Interviewer: A glutamate sits beside an aspartate in a loop of our target, a DUF4440 domain-containing protein, making an acidic patch near a group of hydrophobic side chains.

The target sequence is: MIPTRRSFPTVRRLAACLVAAGLAACSSRPSETEPPAAATHGASAADLAAIGRIHQEYVAAHNASDADRLMALWTDDAVLMPMDEPAIVGRQAIKEHYEEFFDQNPSEITLEPVETRVAGDWAFERIQVTVTLPGGKQENRHADVKYLWILQRQADGSWKIARAIYNLDGNIDDEEGVSA

The starting design, a 93-residue helical minibinder, is: MLRLFGLDDAEELERRLERRLPGARPILERRVRIIYFLAGPDISEAEFRARLRPFMERQFGSSLERFPDLSPEEADRLIADFVAAFRAYLRRR

The two are predicted to dock like this:
């Protein structure tokens, strides 16, 4: 069984022109009038805006090396799953992880959400992050990191990161780097 | 199947690593490359080992408990040998 390739419709305007208003205006609608469940048709604009603020704040907190500010974006029982390490469970443990990272590896990130899907009180995102480490007298070093976030809507309507997993795209720049 | 860093003279270290920490080689090799990337090529051996040891404890702690005869001294020697093998690999490039 081969999954279908996604092909985007680029000729929809031609099909619209050929829809002869032939007729069919009398087609009875389904008697199902149940409103769509919240978020069954994708994210609301309010949800996307709230999630977008998490992206902006995540970048700002990281680039300020501010672990307290960063942890405000996570749930109390959050789990971080770093590449090649056991899961880090709980906001306090995740905070200690980031404090150590910031102390040892001053860096800046950019964050590009690639895909965001909202379903009820949950969302997931694929995110592309680029980490830039300063090179001092040498060129800066870059790593490309892909994340999956699972976000949870809070009782007050805000969103927080409940789960995160990441690994490298294999694009580590250094003079002694070894390609596979 | 992959040899440690592609080094022919690393077979004994590979056997020791697989015997004491089954399946650890590719994870350790990747972590070593990441440490060099983050810290830069001038990292001292002592600092390198200081970064690697907590990773090993976090990653393999339950395995170390399953194999209680891996003393802290044996773990330090295994780490030192692994770092030395990687430095030898870098010098050959």
């Amino acid at each position: 069984m081969i999954p279908t390739r996604r092909s985007f419709p680029t000729v929809r305007r031609l099909a619209a022109c050929l829809v002869a208003a032939g007729l069919a205006a009398c087609s009875s609608r389904p008697s199902e009038t149940e409103p769509p469940a919240a978020a069954t048709h994708g994210a609301s604009a309010a949800d996307l805006a709230a999630i977008g603020r998490i992206h902006q704040e995540y970048v700002a907190a990281h680039n300020a090396s501010d672990a307290d500010r960063l942890m405000a974006l996570w749930t109390d029982d959050a789990v971080l799953m770093p590449m090649d390490e056991p899961a880090i469970v709980g906001r306090q443990a995740i905070k200690e992880h980031y404090e150590e990272f910031f102390d040892q590896n001053p860096s800046e990130i950019t964050l590009e959400p690639v895909e965001t899907r909202v379903a009820g009180d949950w969302a997931f995102e694929r995110i592309q992050v680029t980490v830039t480490l300063p090179g001092g007298k040498q060129e800066n070093r870059h790593a490309d990191v892909k994340y999956l976030w699972i976000l949870q809507r809070q009782a007050d309507g805000s969103w927080k990161i409940a789960r995160a997993i990441y690994n490298l795209d294999g694009n580590i720049d250094d003079e002694e780097g070894v390609s596979a | 199947m992959l040899r440690l860093f592609g080094l022919d003279d690393a077979e004994e270290l590979e056997r020791r690593l697989e015997r004491r920490l089954p399946g650890a080689r590719p994870i350790l090799e990747r972590r070593v490359r990441i440490i060099y990337f983050l810290a830069g090529p001038d990292i001292s051996e002592a600092e390198f080992r200081a970064r690697l040891r907590p990773f090993m404890e976090r990653q393999f702690g339950s395995s170390l408990e399953r194999f209680p005869d891996l003393s802290p001294e044996e773990a330090d020697r295994l780490i030192a040998d692994f770092v030395a093998a990687f430095r030898a690999y870098l010098r050959r490039r």

Designer: None of these binders has been made or assayed, so every structure and outcome is computed.

Interviewer: Binder Arg31, on helix 2, forms a salt bridge with that glutamate, target Glu85. If Arg31Ala is made, does binding suffer?

Designer: Yes, predicted binding suffers, and no reliable pose emerges. Alanine has neither the reach nor the charge to pair with Glu85, which probably explains it.

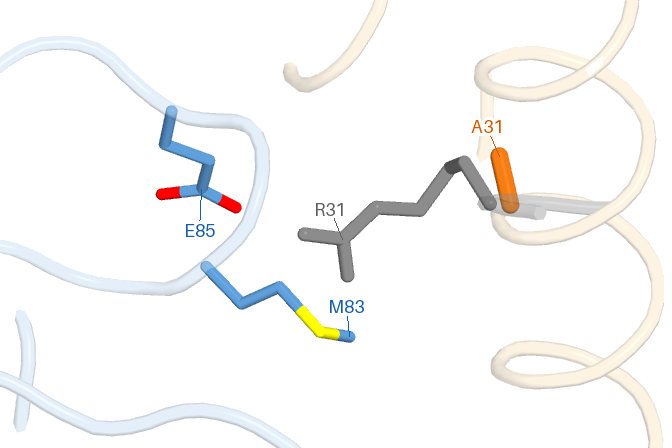
Arg31Ala is shown with target Met83 and Glu85, the old side chain in gray, the new in orange and the target's residues in blue. Only one of the repeated predictions is pictured each time, with dashes for its possible hydrogen bonds; some don't hold up in repeat predictions, and the text doesn't count them.

Interviewer: Binder Gln59, on helix 3, grazes target Asp84, Glu85 and Pro86. Would swapping to Gln59Arg improve our hit?

Designer: Yes, a large predicted improvement. The pose shifts, and Arg59 hydrogen-bonds to the backbone of Asp84. A long, positive hydrogen-bond donor plausibly suits this acidic loop. This becomes the parent sequence, the best so far, on which trials build until something beats it.

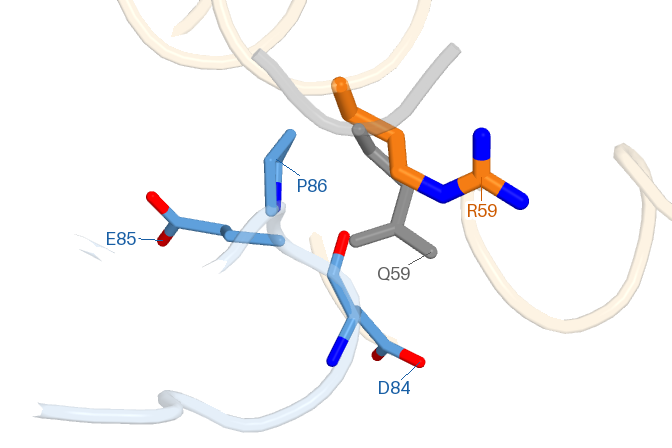
Gln59Arg is shown with target Asp84, Glu85 and Pro86, the old binder overlaid on the new pose.

Interviewer: Binder Phe82, on helix 4, has no lasting target contact. Which way does binding move with Phe82Gln?

Designer: Downward, in the prediction. The pose changes, though glutamine makes no stable contact either. The contacts don't explain this; perhaps the ring supports the binder's own fold.

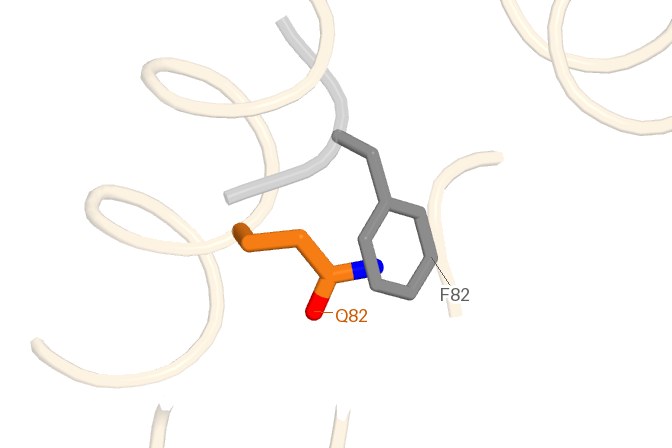
Phe82Gln is shown with the old binder overlaid on the new pose and no target residue close enough to draw.

Interviewer: Next come Glu29Leu, Phe37Asp and Leu90Tyr. On helix 2, Glu29 is off the interface, while Phe37 nestles against target Leu133, Arg141, His142, Ala143 and Ile172. Leu90, on helix 4, meets target Val178. Does binding suffer?

Designer: Yes, it is predicted to suffer badly. In the shifted pose, Leu29 stays uninvolved and Tyr90 meets target Phe8. Asp37 keeps a backbone hydrogen bond to target Arg141 but loses all the ring's packing. Putting a carboxylate against a largely hydrophobic patch is the likeliest cause, though it isn't isolated.

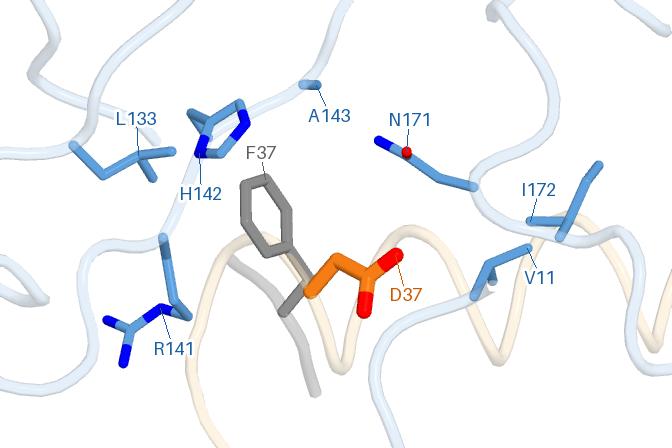
Phe37Asp is shown with target Leu133, Arg141, His142, Ala143 and Ile172.

Interviewer: Binder Arg33 on helix 2 brushes target Ile172, loop residue Pro41 brushes target Gly177, and Arg59 bonds to target Asp84. Would Arg33Leu, Pro41Glu and Arg59Ala improve on the parent sequence?

Designer: No, a large predicted setback, with no dependable pose. Alanine cannot make Arg59's hydrogen bond, but the other mutations may share the blame.

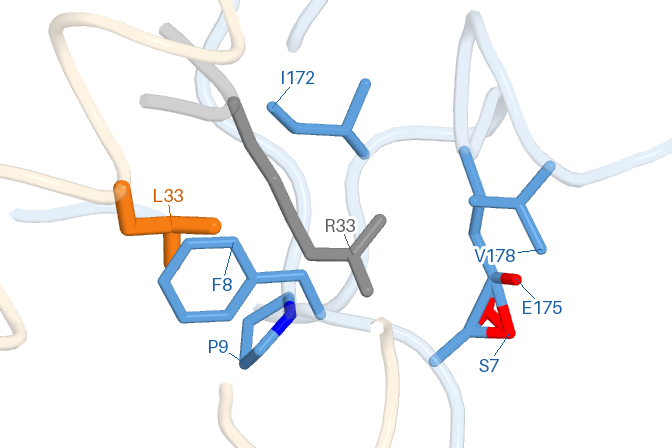
Arg33Leu is overlaid on the earlier pose, with target Ile172, Glu175 and Val178.

Interviewer: Binder Phe55, on helix 3, lies against target Asp84 and Glu85. Where does Phe55Ile take binding?

Designer: Downward, as modelled. The binder shifts, and isoleucine touches only Glu85. A flat ring probably covers this loop better than a shorter, branched side chain.

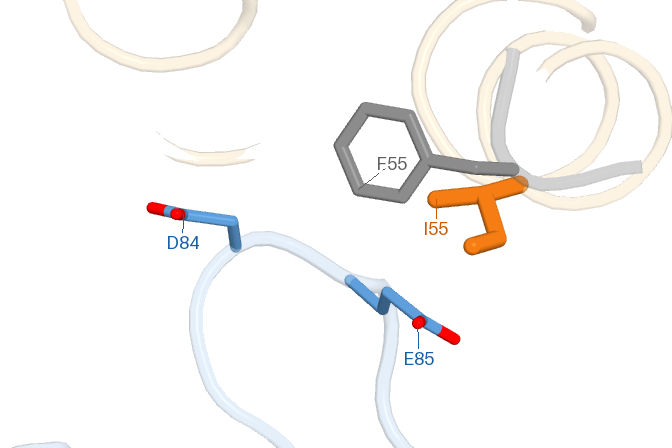
Phe55Ile is shown with target Asp84 and Glu85.

Interviewer: Now Glu11Asn, Pro41Ile and Leu90Met. Glu11, on helix 1, has no regular partner, Pro41 skims target Gly177, and Leu90 rests on target Val178. Does binding suffer?

Designer: Yes, predicted binding falls sharply, and the binder cannot be placed reliably. Such modest contacts hardly explain that. Losing proline might loosen the loop, but the mutations can't be separated.

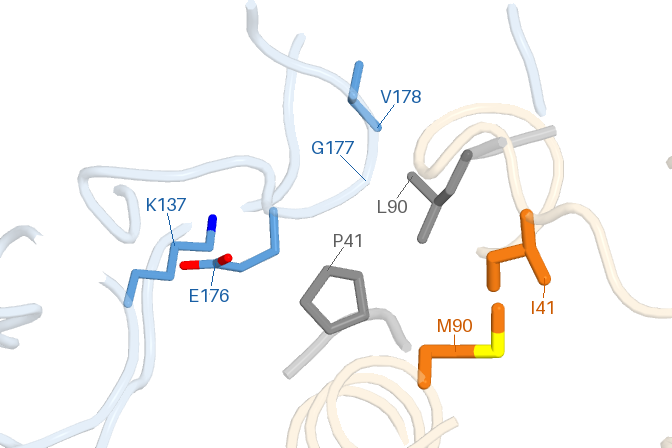
Pro41Ile and Leu90Met are overlaid on the earlier pose, with target Gly177 and Val178.

Interviewer: Binder Arg51, on helix 3, hydrogen-bonds to target Asn105 and the backbone of Gln104. Would Arg51Leu be an improvement?

Designer: No, a predicted setback. The pose moves and leucine finds no consistent partner. Its side chain cannot donate hydrogen bonds, which this polar edge seems to need.

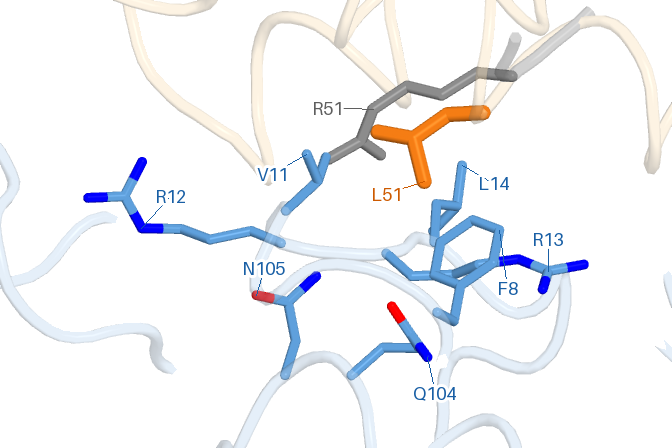
Arg51Leu is shown with target residues including Gln104 and Asn105.

Interviewer: Back to binder Arg31 and its salt bridge with target Glu85. Which direction does binding move with Arg31Phe?

Designer: Steeply downward in the prediction, leaving no trustworthy pose. A bulky ring fails as small alanine does, suggesting that the charge pairing is what matters.

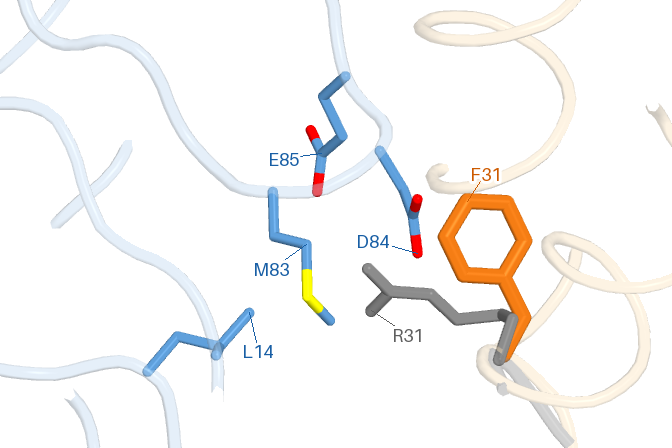
Arg31Phe is overlaid on the earlier pose, with target Met83, Asp84 and Glu85.

Interviewer: Binder Tyr89, on helix 4, touches target Val178 in the starting design but has no persistent contact in the parent sequence. Does Tyr89Met hurt binding?

Designer: No, it is expected to hold steady. The pose shifts, and methionine is equally uninvolved, so the ring seems dispensable. With no gain, the parent sequence keeps tyrosine.

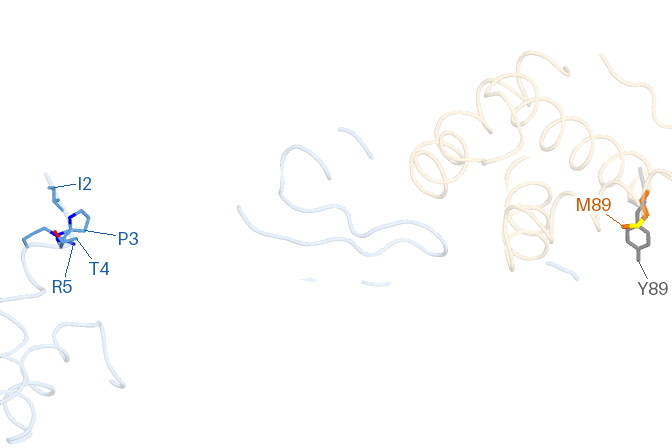
Tyr89Met is shown with target Ile2, Pro3, Thr4 and Arg5.

Interviewer: Would Arg31Gln, Arg33Lys and Arg77Glu together improve our hit? Arg31 pairs with target Glu85, Arg33 grazes target Ile172, and Arg77, on helix 4, is off the interface.

Designer: No, a computed setback. The binder shifts, and none of the new residues holds a target contact. Neutral glutamine cannot keep the salt bridge, which fits the earlier losses at that position, although this trial doesn't isolate it.

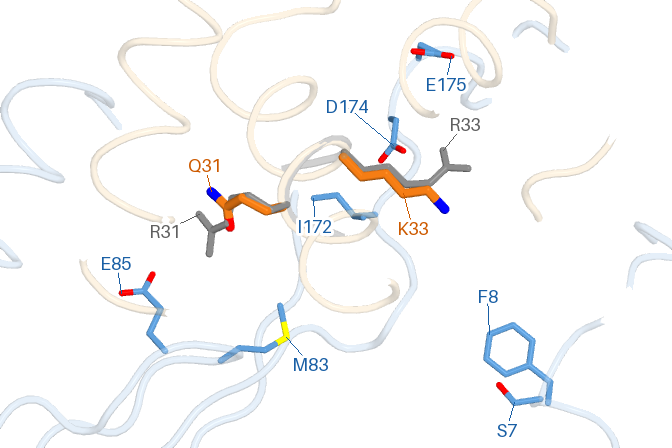
Arg33Lys and Arg31Gln are shown with target Met83, Glu85 and Ile172.

Interviewer: Binder Leu28, on helix 2, makes no sustained target contact. Which way does Leu28Asn move binding?

Designer: Far downward, by prediction, with no credible pose. No lost contact accounts for it. Leucine may brace helix 2, whereas asparagine is polar and a poor helix former.

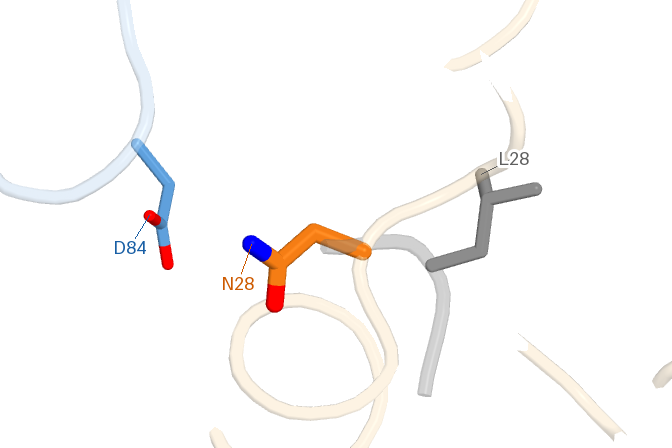
Leu28Asn is shown with target Asp84.

Interviewer: And with Leu28Trp at that same noncontacting position, does binding suffer?

Designer: Yes, modelled binding suffers. The pose changes, and tryptophan doesn't engage the target. Hydrophobicity alone seems insufficient; leucine's size may matter for packing within the binder.

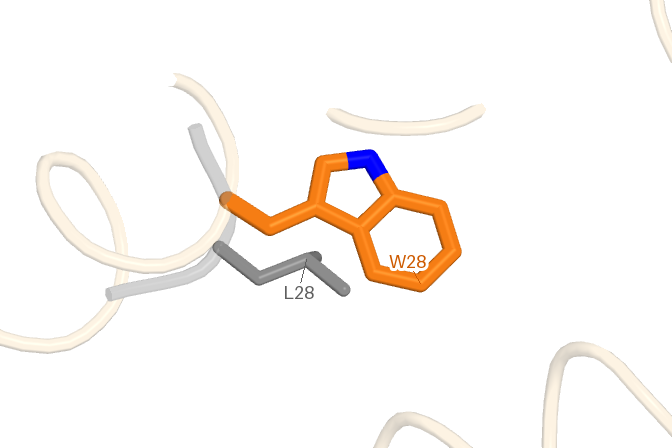
Leu28Trp is shown with the old binder overlaid on the new pose and no target residue within drawing range.

Interviewer: Binder Glu14, on helix 1, also lacks a regular target partner. Would Glu14Ser beat the parent sequence?

Designer: No, the prediction is a lateral change, so it isn't kept. The pose shifts, but serine gains no firm contact. This position probably contributes little to the interface.

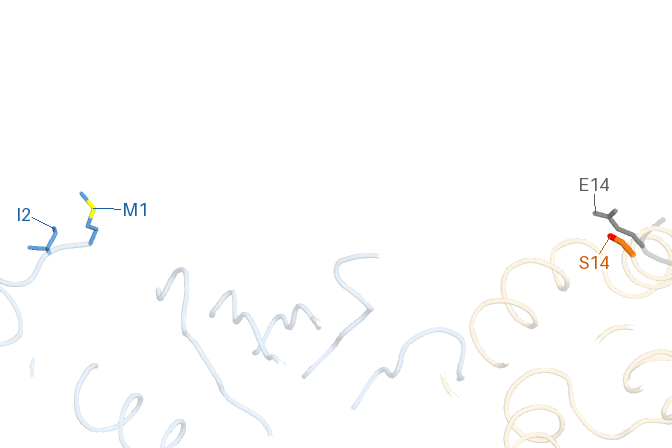
Glu14Ser is shown with target Met1 and Ile2.

Interviewer: Binder Leu38, on helix 2, sits against target Asn105 and Leu133. Which way does binding move with Leu38Phe?

Designer: Upward in the prediction, giving a new parent sequence. In the adjusted pose, Phe38 lies against target Phe101, Asn105, Ser107 and Val131. Binder Tyr36 gains a backbone hydrogen bond to target Arg141, and binder Phe37 reaches target Val131. The larger ring probably fills this patch better, with Phe101 as an aromatic partner.

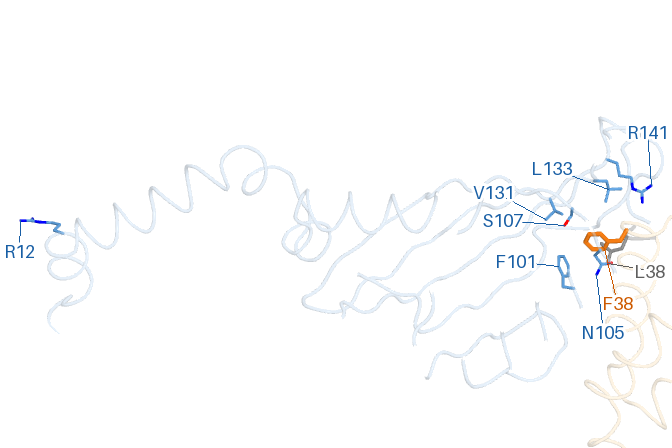
Leu38Phe is shown with target Phe101, Asn105, Ser107, Val131 and Leu133.

Interviewer: Consider Pro54Ser, Phe60Tyr and Leu64Phe. On helix 3, Pro54 just reaches target Glu100; Phe60 and loop residue Leu64 have no stable target contacts. Does binding suffer?

Designer: No, predicted binding actually improves, and all three join the parent sequence. Their own contacts are unchanged, but the pose shifts: binder Ile34 meets target Leu168, binder Arg59 leans on target Asp84, and binder Arg93 forms a salt bridge with target Asp173. Replacing proline may relax helix 3, though no single mutation can take the credit.

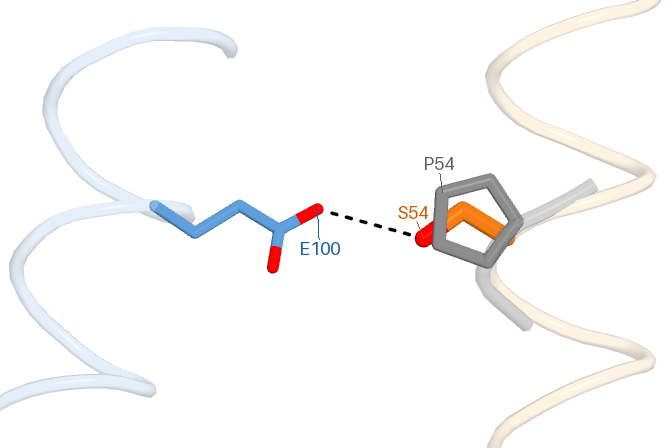
Pro54Ser is shown with target Glu100.

Interviewer: Would Arg31Glu, Arg51Ser and Arg93Lys improve our hit? Arg31 pairs with target Glu85, Arg51 bonds to target Asn105, and the terminal Arg93 bridges target Asp173 and Asp174.

Designer: No, a predicted setback. The pose moves, Glu31 and Ser51 lose hold of the target, and Lys93 packs and pairs only with target Asp174. Repulsion between binder Glu31 and target Glu85 is plausible, but any of these losses could contribute.

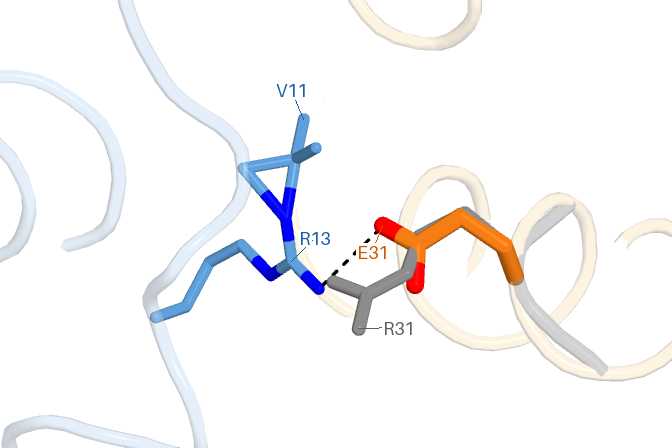
Arg31Glu is shown with target Val11 and Arg13, the old binder overlaid on the new pose.

Interviewer: Where does binding go with Phe38Met, Phe55His and Arg58Lys? Phe38 occupies the patch around target Phe101, Phe55 covers target Asp84 and Glu85, and Arg58, on helix 3, forms a salt bridge with target Glu85.

Designer: Sharply downward, as computed. With the pose altered, Met38 keeps target Phe101 and Asn105 but trades Ser107 and Val131 for Leu133. His55 keeps its packing and adds a hydrogen bond to target Glu85. Lys58 touches that glutamate but pairs with target Glu100. Binder Arg59 loses its packing against target Asp84, and binder Arg93 its bridge to target Asp173. The new bonds apparently cannot offset these losses, which can't be assigned to one mutation.

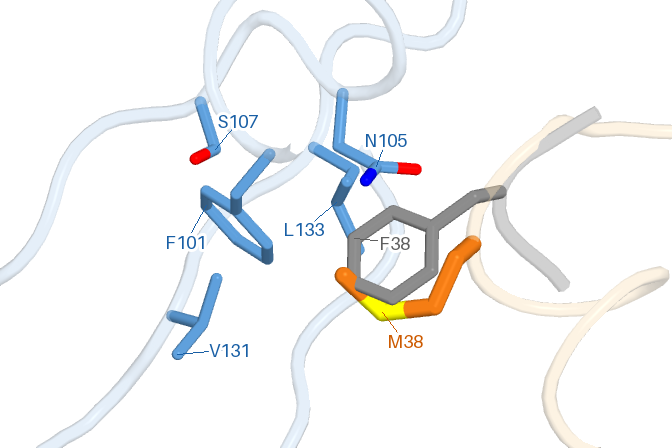
Phe38Met is shown with target Phe101, Asn105, Ser107, Val131 and Leu133.

Interviewer: Which design comes out best overall?

Designer: The one carrying Gln59Arg, Leu38Phe, Pro54Ser, Phe60Tyr and Leu64Phe. It is predicted to bind far better than the start, with a confidently modelled interface.

Its sequence is: MLRLFGLDDAEELERRLERRLPGARPILERRVRIIYFFAGPDISEAEFRARLRSFMERRYGSSFERFPDLSPEEADRLIADFVAAFRAYLRRR

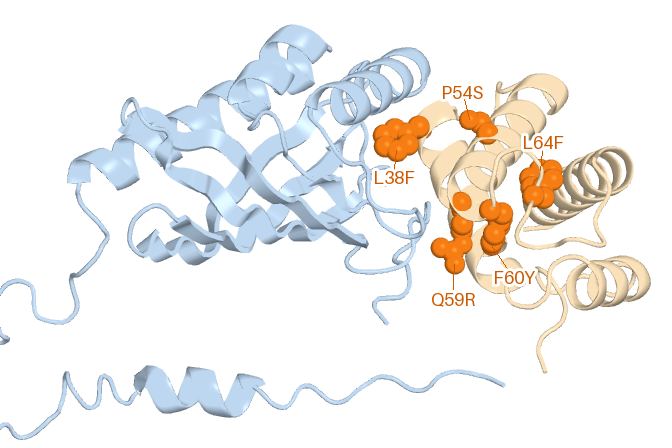
The whole final complex is shown with the target pale blue, the binder pale orange and side chains that differ from the start as orange spheres.

Interviewer: So what does this target want from a binder?

Designer: The predictions favor arginines around its acidic loop: binder Arg31 and Arg58 for target Glu85, and binder Arg30 and Arg59 for target Asp84, with the ring of binder Phe55 across both. Binder Arg51 supplies a hydrogen bond to target Asn105, and binder Arg93 pairs with target Asp173 and Asp174. Of these arginines, single mutations support positions 31, 51 and 59.

They also favor aromatic rings on helix 2: binder Phe37 against target Leu133, Ala143 and Ile172, and binder Phe38 against target Phe101 and Val131. Nearby, binder Ile34 adds hydrophobic contact with target Leu168 and Ile172.

They argue against neutralizing or reversing the interface's positive charges, replacing its rings with smaller side chains, or disturbing binder Leu28 and Phe82, which may support the fold without holding the target themselves.